Designing a nanobody against a Clostridiaceae HPt domain-containing protein

The target is an HPt domain-containing protein from Clostridiaceae: METVSCRYDIEGLAKDMEVDLTTISTLYSEYFLEMKENIYKSETLCAKEDYASLERIIHNIKGTSISLNIKDIYYTSLSLDNQLKNNKCEQATCGINTINELFNEAEKDIKEFFHQNGIEL

The starting nanobody, numbered sequentially along its chain: QVQLQESGGGLVQPGGSLRLSCAASGDISSSLNNGWYRQSPGKQRELVATIFLNGYTYHVYSVKGRFTISRENAKNAWYLQMNSLKPEDTGVYYCHALYLGRSASWGQGTQVTVSS

Computed backbone of the complex, before any changes:
Amino acid sequence: METVSCRYDIEGLAKDMEVDLTTISTLYSEYFLEMKENIYKSETLCAKEDYASLERIIHNIKGTSISLNIKDIYYTSLSLDNQLKNNKCEQATCGINTINELFNEAEKDIKEFFHQNGIEL
Amino acid sequence: QVQLQESGGGLVQPGGSLRLSCAASGDISSSLNNGWYRQSPGKQRELVATIFLNGYTYHVYSVKGRFTISRENAKNAWYLQMNSLKPEDTGVYYCHALYLGRSASWGQGTQVTVSS
Repeated sequence: METVSCRYDIEGLAKDMEVDLTTISTLYSEYFLEMKENIYKSETLCAKEDYASLERIIHNIKGTSISLNIKDIYYTSLSLDNQLKNNKCEQATCGINTINELFNEAEKDIKEFFHQNGIEL
Repeated sequence: QVQLQESGGGLVQPGGSLRLSCAASGDISSSLNNGWYRQSPGKQRELVATIFLNGYTYHVYSVKGRFTISRENAKNAWYLQMNSLKPEDTGVYYCHALYLGRSASWGQGTQVTVSS
């Protein structure tokens, strides 16, 4: 049954990489673990006003998100990364909160997609 | 049209090491990912490792801790360092690049044989 609408083109990425759904699911599982850690680190670094370290974390979020077709997180992290590179740090907390909200929704949607394909993340 | 060429394969004893290289004929800095795949006798081609746009790496469980993928954008090349090789690692190894336009390139393959 193909009635589940996932905002991310997981099947297209799997086809382009020539991997099956089981293999690509492990990439998304690792992404979830990494994102949880990076969001936690981002909040900590922002509270310490360590914006140089924060920029490096946000840059990584940007790169891994586009690599897995998670475009909403990519564009949000691209915007925040550019702000941090230009020393415009006043909206860092808001940007991190937006990334966290998007990630919670992405994790839910992606897990539901894999679940309906017989794969538990 | 970017062309890919593998090198570094060969015959090695169990426990040995090899380093595979993939040379690209063009710029790889805009690759969505660059990967190594292998095809063992009687099996389908499978992902071994991939390196993402920002340099993050993924390795399949069977090679974690033994294989390391790396990339040099300035040289338009990426590599697979293979340590602690096992007979199960025997196969033809292919490099693969996926570009932002969703086009892909494959190398021709290099044979890796792990045998006593």

Every structure and binding outcome here comes from computation, and nothing was measured.

What happens when the binder's Arg102, in CDR3, is changed to Tyr?

Result: The mutation is predicted to diminish binding. Arg102 forms salt bridges with the target's Asp9 and Asp16 and a hydrogen bond to the backbone of Gly12, whereas Tyr finds no lasting partner. A neutral ring probably cannot replace a positive charge beside these acidic residues.

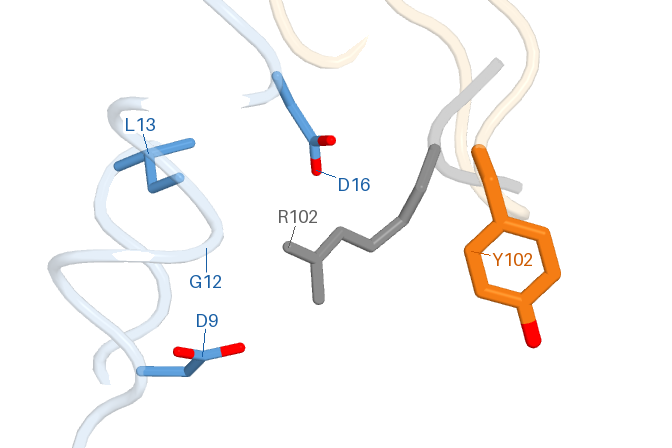
Arg102 to Tyr near the target's Asp9, Gly12 and Asp16, with the old side chain gray, the new one orange and target residues blue. These views use one predicted model apiece and draw its polar contacts as dashes; a bond that most other predictions lack is treated as absent in the text.

How does Tyr58 to Thr, in the binder's CDR2, compare with the starting design?

Result: This design is predicted to bind worse. Tyr58 hydrogen-bonds to the target's Thr26 and lies against Thr26, Leu27 and Glu30, but Thr keeps only Glu30. The binder's framework contacts also shift, and its Arg45 loses a salt bridge to the target's Glu18. Giving up the nonpolar contact with Leu27 may be part of the cost.

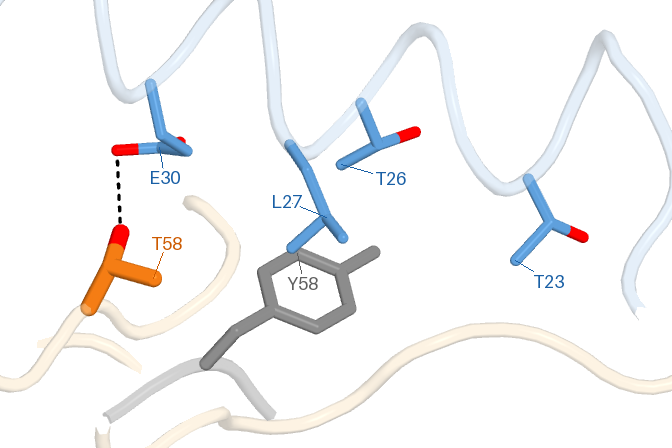
Tyr58 to Thr beside the target's Thr26, Leu27 and Glu30.

What about Phe52 to Lys, also in CDR2?

Result: The change is computed to be highly unfavorable. The binder's Phe52 rests on the target's Leu27, Ser67 and Leu68, and with Lys the complex cannot be placed reliably. A charged group is probably a poor match for this largely nonpolar patch.

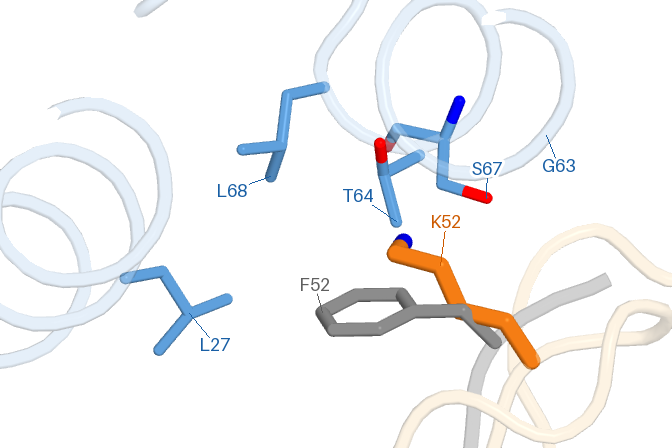
Phe52 to Lys, overlaid on the earlier design's pose, with the target's Leu27, Ser67 and Leu68.

Next door in the binder, what does Leu53 to Tyr do?

Result: Binding is predicted to diminish. Leu53 only grazes the target's Ser67, while Tyr settles against Gly63, and the binder's Leu32 gains a backbone hydrogen bond to Ser67. These added contacts do not explain the decline.

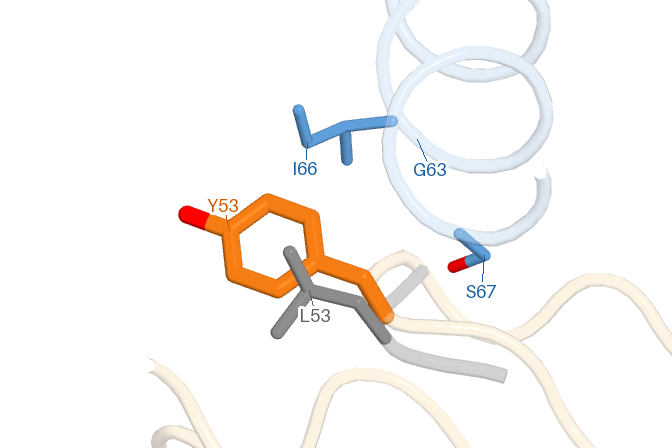
Leu53 to Tyr near the target's Gly63, Ile66 and Ser67.

How does Asn33 to Val fare in the binder's CDR1?

Result: It is computed to be unfavorable. Asn33 brushes the target's Met17, and Val makes similarly faint contact with Met17 and Ser67. Although the binder's Leu32 gains its backbone bond to Ser67, Val seems to give up a polar group without reaching far enough to pack well. The starting design remains the current lead.

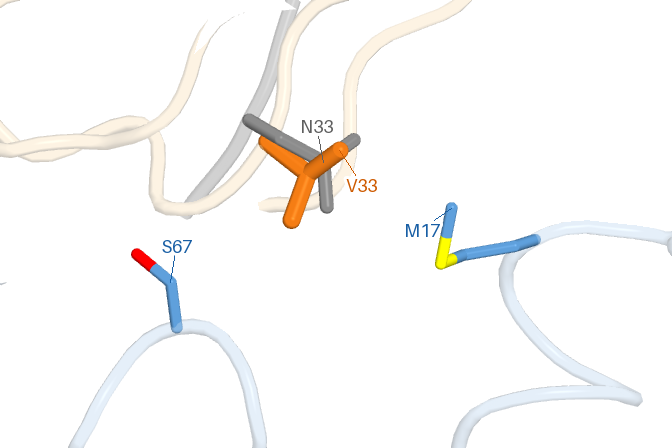
Asn33 to Val beside the target's Met17 and Ser67.

What follows from changing the binder's Tyr58 to Val?

Result: The mutation is predicted to boost binding, and this design becomes the current lead. Val gives up the target's Thr26 but keeps Glu30 and, unlike the similarly sized Thr, Leu27. The binder's Phe52 now reaches the target's Thr64, and its Leu32 and Leu53 make backbone hydrogen bonds to Ser67, though its Arg102 loses the bridge to Asp9. A compact nonpolar side chain may let CDR2 settle more snugly against the target's helices.

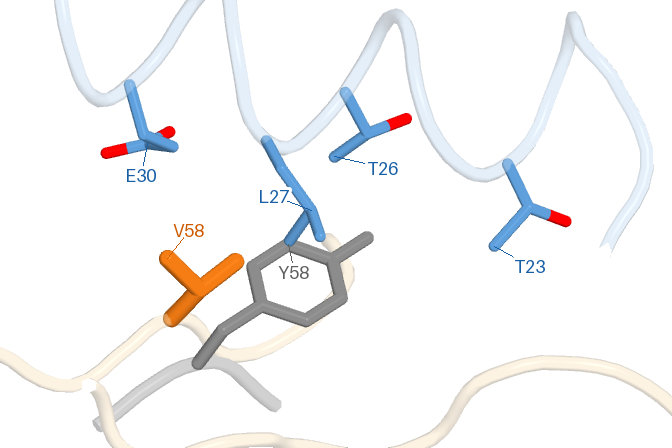
Tyr58 to Val with the target's Thr26, Leu27 and Glu30.

With Val58 in place, what is the effect of Ser103 to Trp in CDR3?

Result: The design is predicted to bind worse than the current lead. The binder's Ser103 skims the target's Asp16 and Glu18, and Trp, for all its size, only skims Asp16. Nearby binder residues pick up the target's Asn69 and Val19, but Leu53 loses its backbone bond to Ser67. The ring apparently finds no surface to cover.

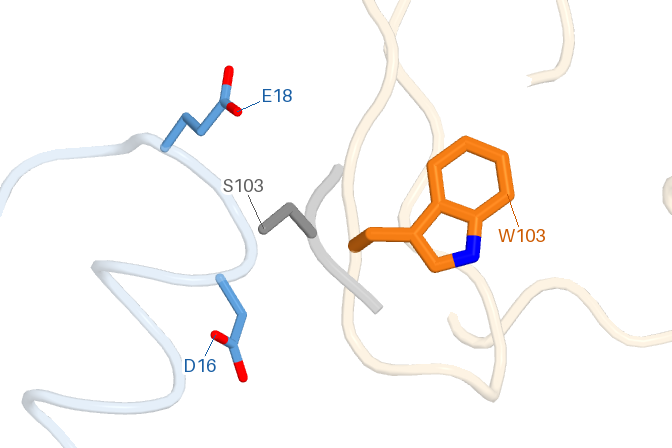
Ser103 to Trp near the target's Asp16 and Glu18.

How does the binder respond to Val58 to Phe?

Result: Predicted binding diminishes sharply. Phe touches the target's Thr26 as well as Leu27 and Glu30, and the binder's Asn54 gains a hydrogen bond to Asn60. However, the binder's Phe52 loses Leu27 and its Leu53 loses the bond to Ser67. Since Tyr also trails Val here, a ring may keep the rest of the loop from seating well.

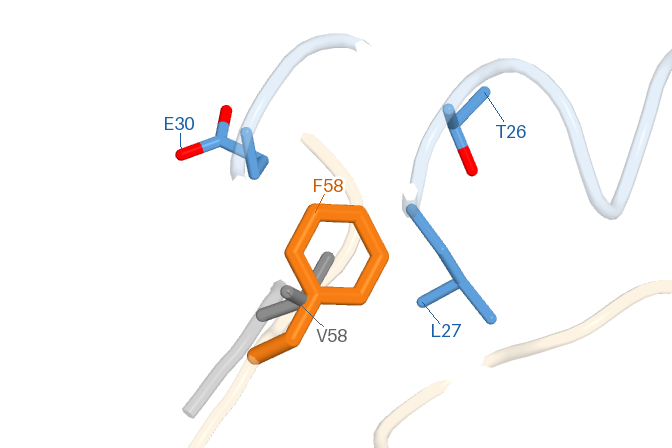
Val58 to Phe against the target's Thr26, Leu27 and Glu30.

What does Tyr56 to Pro do in the binder's CDR2?

Result: Predicted binding is about the same, so Tyr stays. Tyr56 hydrogen-bonds to the target's Glu30 and lies against Glu34 and Thr64, whereas Pro sits against Asn60 and Thr64. The binder's Phe52 and Val58 both lose the target's Leu27. Pro's new packing or its rigidity may offset these losses.

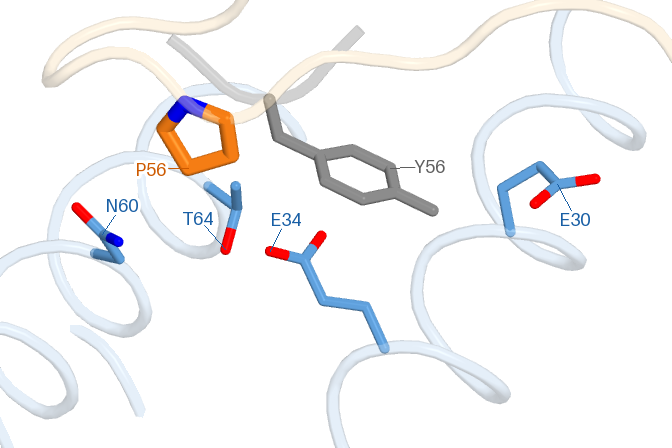
Tyr56 to Pro among the target's Glu30, Glu34, Asn60 and Thr64.

What if the binder's Phe52 is changed to Asn?

Result: This design is predicted to bind far worse. In the current lead, Phe52 covers the target's Leu27, Thr64, Ser67 and Leu68, while Asn hardly reaches Thr64. The backbone bonds from the binder's Leu32 and Leu53 to Ser67 disappear too. The ring seems to anchor its neighbors as well as covering nonpolar surface.

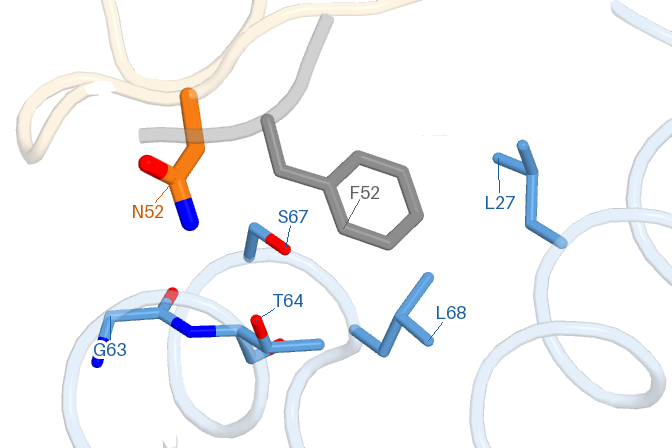
Phe52 to Asn with the target's Leu27, Thr64, Ser67 and Leu68.

Where does Ala104 to His, in CDR3, leave the binder?

Result: The mutation is computed to be roughly neutral and is not kept. Ala104 makes a backbone-to-backbone hydrogen bond with the target's Asp16 and nestles against Met17 and Glu18. His has only glancing contact with Asp16 and Glu18, but the binder's Arg102 regains its salt bridge to Asp9, which may balance the loss.

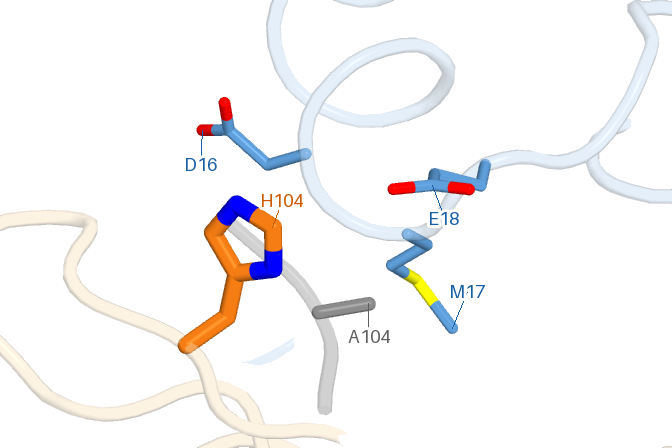
Ala104 to His beside the target's Asp16, Met17 and Glu18.

How does Asn54 to Leu fare in the binder's CDR2?

Result: It is predicted to diminish binding. Asn54 hydrogen-bonds to the backbone of the target's Asn60 and fits against Asn60, Gly63 and Thr64. Leu retains only Gly63, while the binder also loses its backbone bonds to Ser67 and the contact between its Phe52 and Thr64. This spot probably suits a side chain that can hydrogen-bond close to the helix.

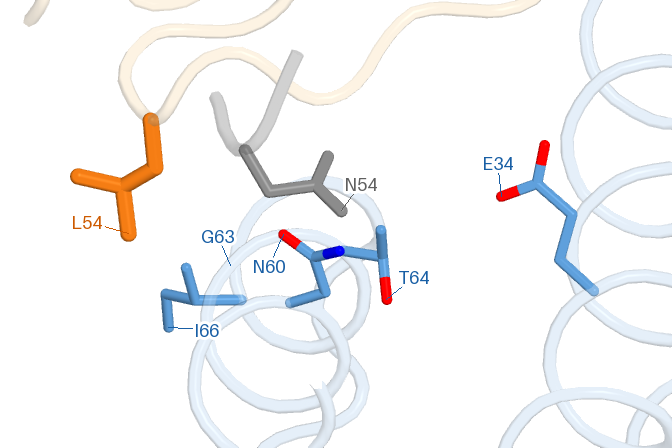
Asn54 to Leu near the target's Asn60, Gly63 and Thr64.

What comes of changing the binder's Tyr56 to Phe?

Result: Binding is predicted to be essentially unchanged, and the current lead stands. Without the hydroxyl, the hydrogen bond to the target's Glu30 goes, but the ring lies against Glu30, Glu34, Thr64 and Leu68. The binder's Thr50 gains the target's Met17, while its backbone bonds to Ser67 and its Phe52 contact with Thr64 are lost. As with Pro, packing appears able to stand in for the hydrogen bond.

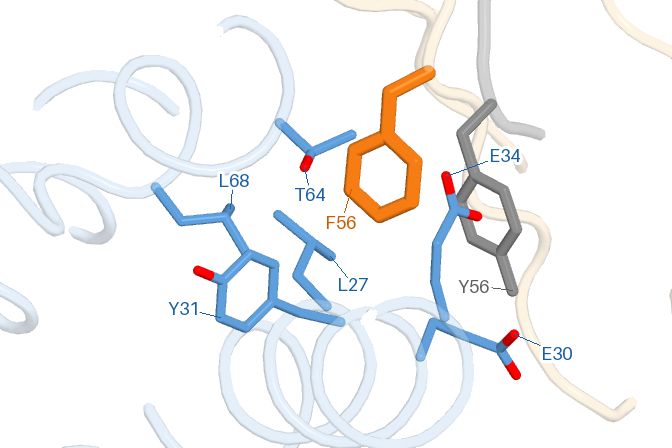
Tyr56 to Phe with the target's Glu30, Glu34, Thr64 and Leu68.

What does Phe52 to Lys do now that the binder carries Val58?

Result: It is again computed to be highly unfavorable. The ring's contacts with the target's Leu27, Thr64, Ser67 and Leu68 give way to a complex with no dependable arrangement. Together with Asn, this suggests that the patch tolerates polar replacements poorly, charged or not.

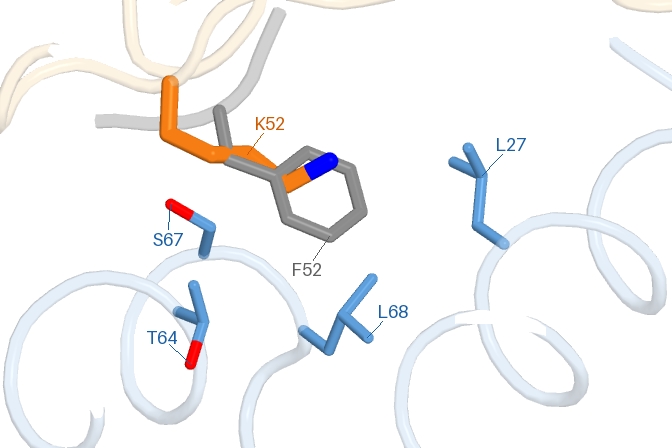
Phe52 to Lys near the target's Leu27, Thr64, Ser67 and Leu68.

What happens with Asn54 to Ser in the binder?

Result: The design is predicted to bind better and takes over as the current lead. Ser stays against the target's Asn60, Gly63 and Thr64, and trades the hydrogen bond to the Asn60 backbone for one to Thr64. Because glycine leaves the helix surface exposed, a short polar side chain can probably come close and still find a partner, which Leu could not.

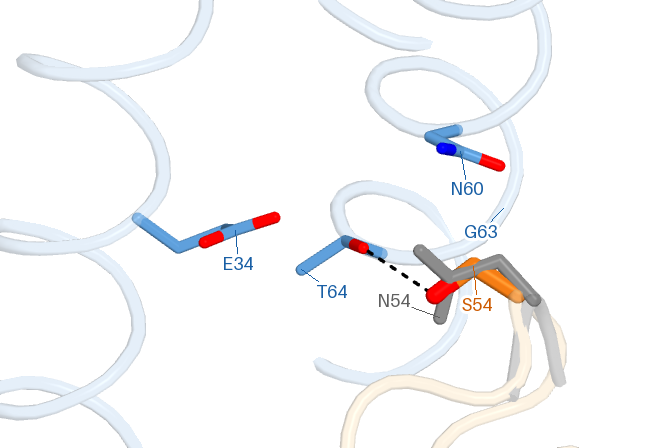
Asn54 to Ser beside the target's Asn60, Gly63 and Thr64.

With Ser54 and Val58 carried forward, how does Asn33 to Phe fare?

Result: The mutation is computed to be favorable, giving a new current lead. The binder's Asn33 had come to touch the target's Met17 and hydrogen-bond to the Ser67 backbone. Phe drops that bond but spans Met17, Leu27, Ser67 and Leu68. The binder's Leu32 now leans on Ser67, while its Phe52 gives up Leu27. The ring likely fills a hydrophobic hollow that Asn and Val are too short to occupy.

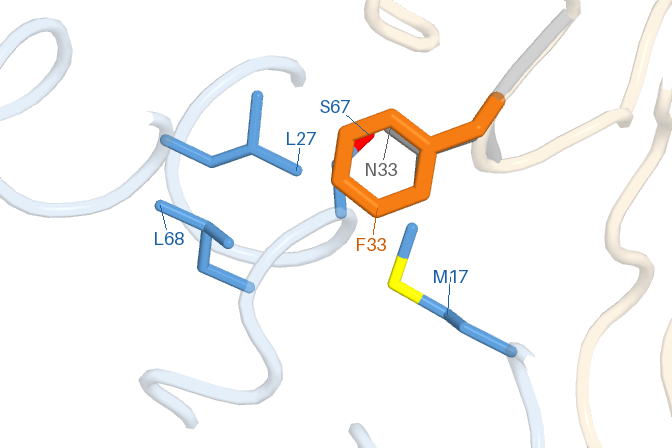
Asn33 to Phe among the target's Met17, Leu27, Ser67 and Leu68.

What is the effect of Tyr56 to Ser on this binder?

Result: Binding is predicted to diminish. Tyr56 here hydrogen-bonds to both the side chain and backbone of the target's Glu30 and lies along Glu30 and Glu34. Ser offers just a hydrogen bond to Glu34. Farther off, the binder's Arg102 gains the target's Leu13 and a bridge to Asp16, while its Ala104 loses the backbone bond to Asp16. Pro and Phe, tested on an earlier lead, both kept some packing, which may be what Ser lacks.

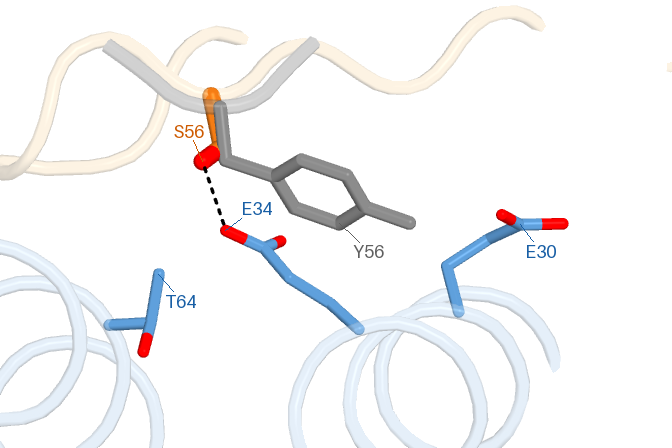
Tyr56 to Ser near the target's Glu30, Glu34 and Thr64.

How does the binder's Phe33 to Ile compare?

Result: This design is predicted to bind much worse. Ile keeps the target's Met17 and Ser67 but loses Leu27 and Leu68. As with Val, being hydrophobic seems insufficient without the reach of the ring.

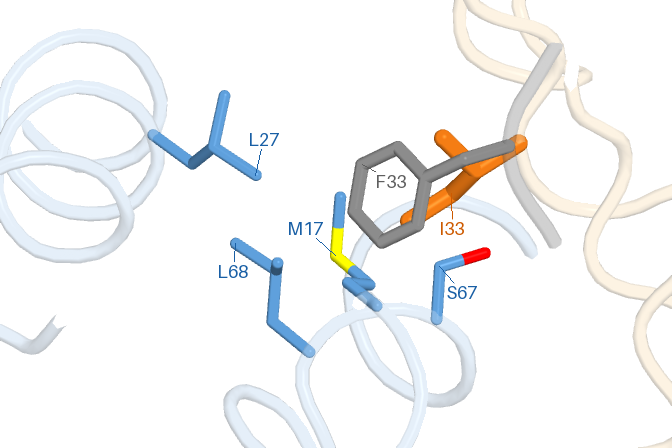
Phe33 to Ile with the target's Met17, Leu27, Ser67 and Leu68.

The best design overall combines Asn33 to Phe, Asn54 to Ser and Tyr58 to Val. It has a confidently modelled interface and is predicted to bind far better than the start.

Its sequence is: QVQLQESGGGLVQPGGSLRLSCAASGDISSSLFNGWYRQSPGKQRELVATIFLSGYTVHVYSVKGRFTISRENAKNAWYLQMNSLKPEDTGVYYCHALYLGRSASWGQGTQVTVSS

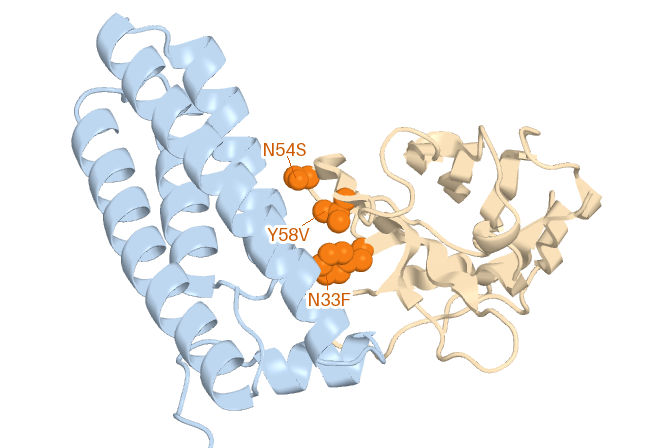
The final complex, with the target pale blue, the binder pale orange and the side chains that differ from the start as orange spheres.

For this target, the predictions favor aromatic rings at binder positions 33 and 52, together covering the target's Met17, Leu27, Thr64, Ser67 and Leu68. Around them, they favor a small polar residue at binder position 54, against the target's Gly63 and Thr64, and a compact nonpolar one at 58, against Leu27 and Glu30. Position 56 accepts Tyr, Phe or Pro, all of which pack against the target. Backbone hydrogen bonds from the binder's Leu32 and Leu53 to the target's Ser67 accompany the best designs.

At the edges, the binder's Ala104 and Trp106 meet the target's Asp16 to Glu18 stretch, and its Lys64 pairs with the target's Glu30. Arg is favored over Tyr at binder position 102, although its salt bridges come and go and are absent from the final model.

The predictions argue against polar or charged residues at binder position 52, Val or Ile at 33, Leu at 54, Ser at 56, and Thr or a ring at 58. They also discourage extra bulk at 53 and 103, where larger side chains lower predicted binding.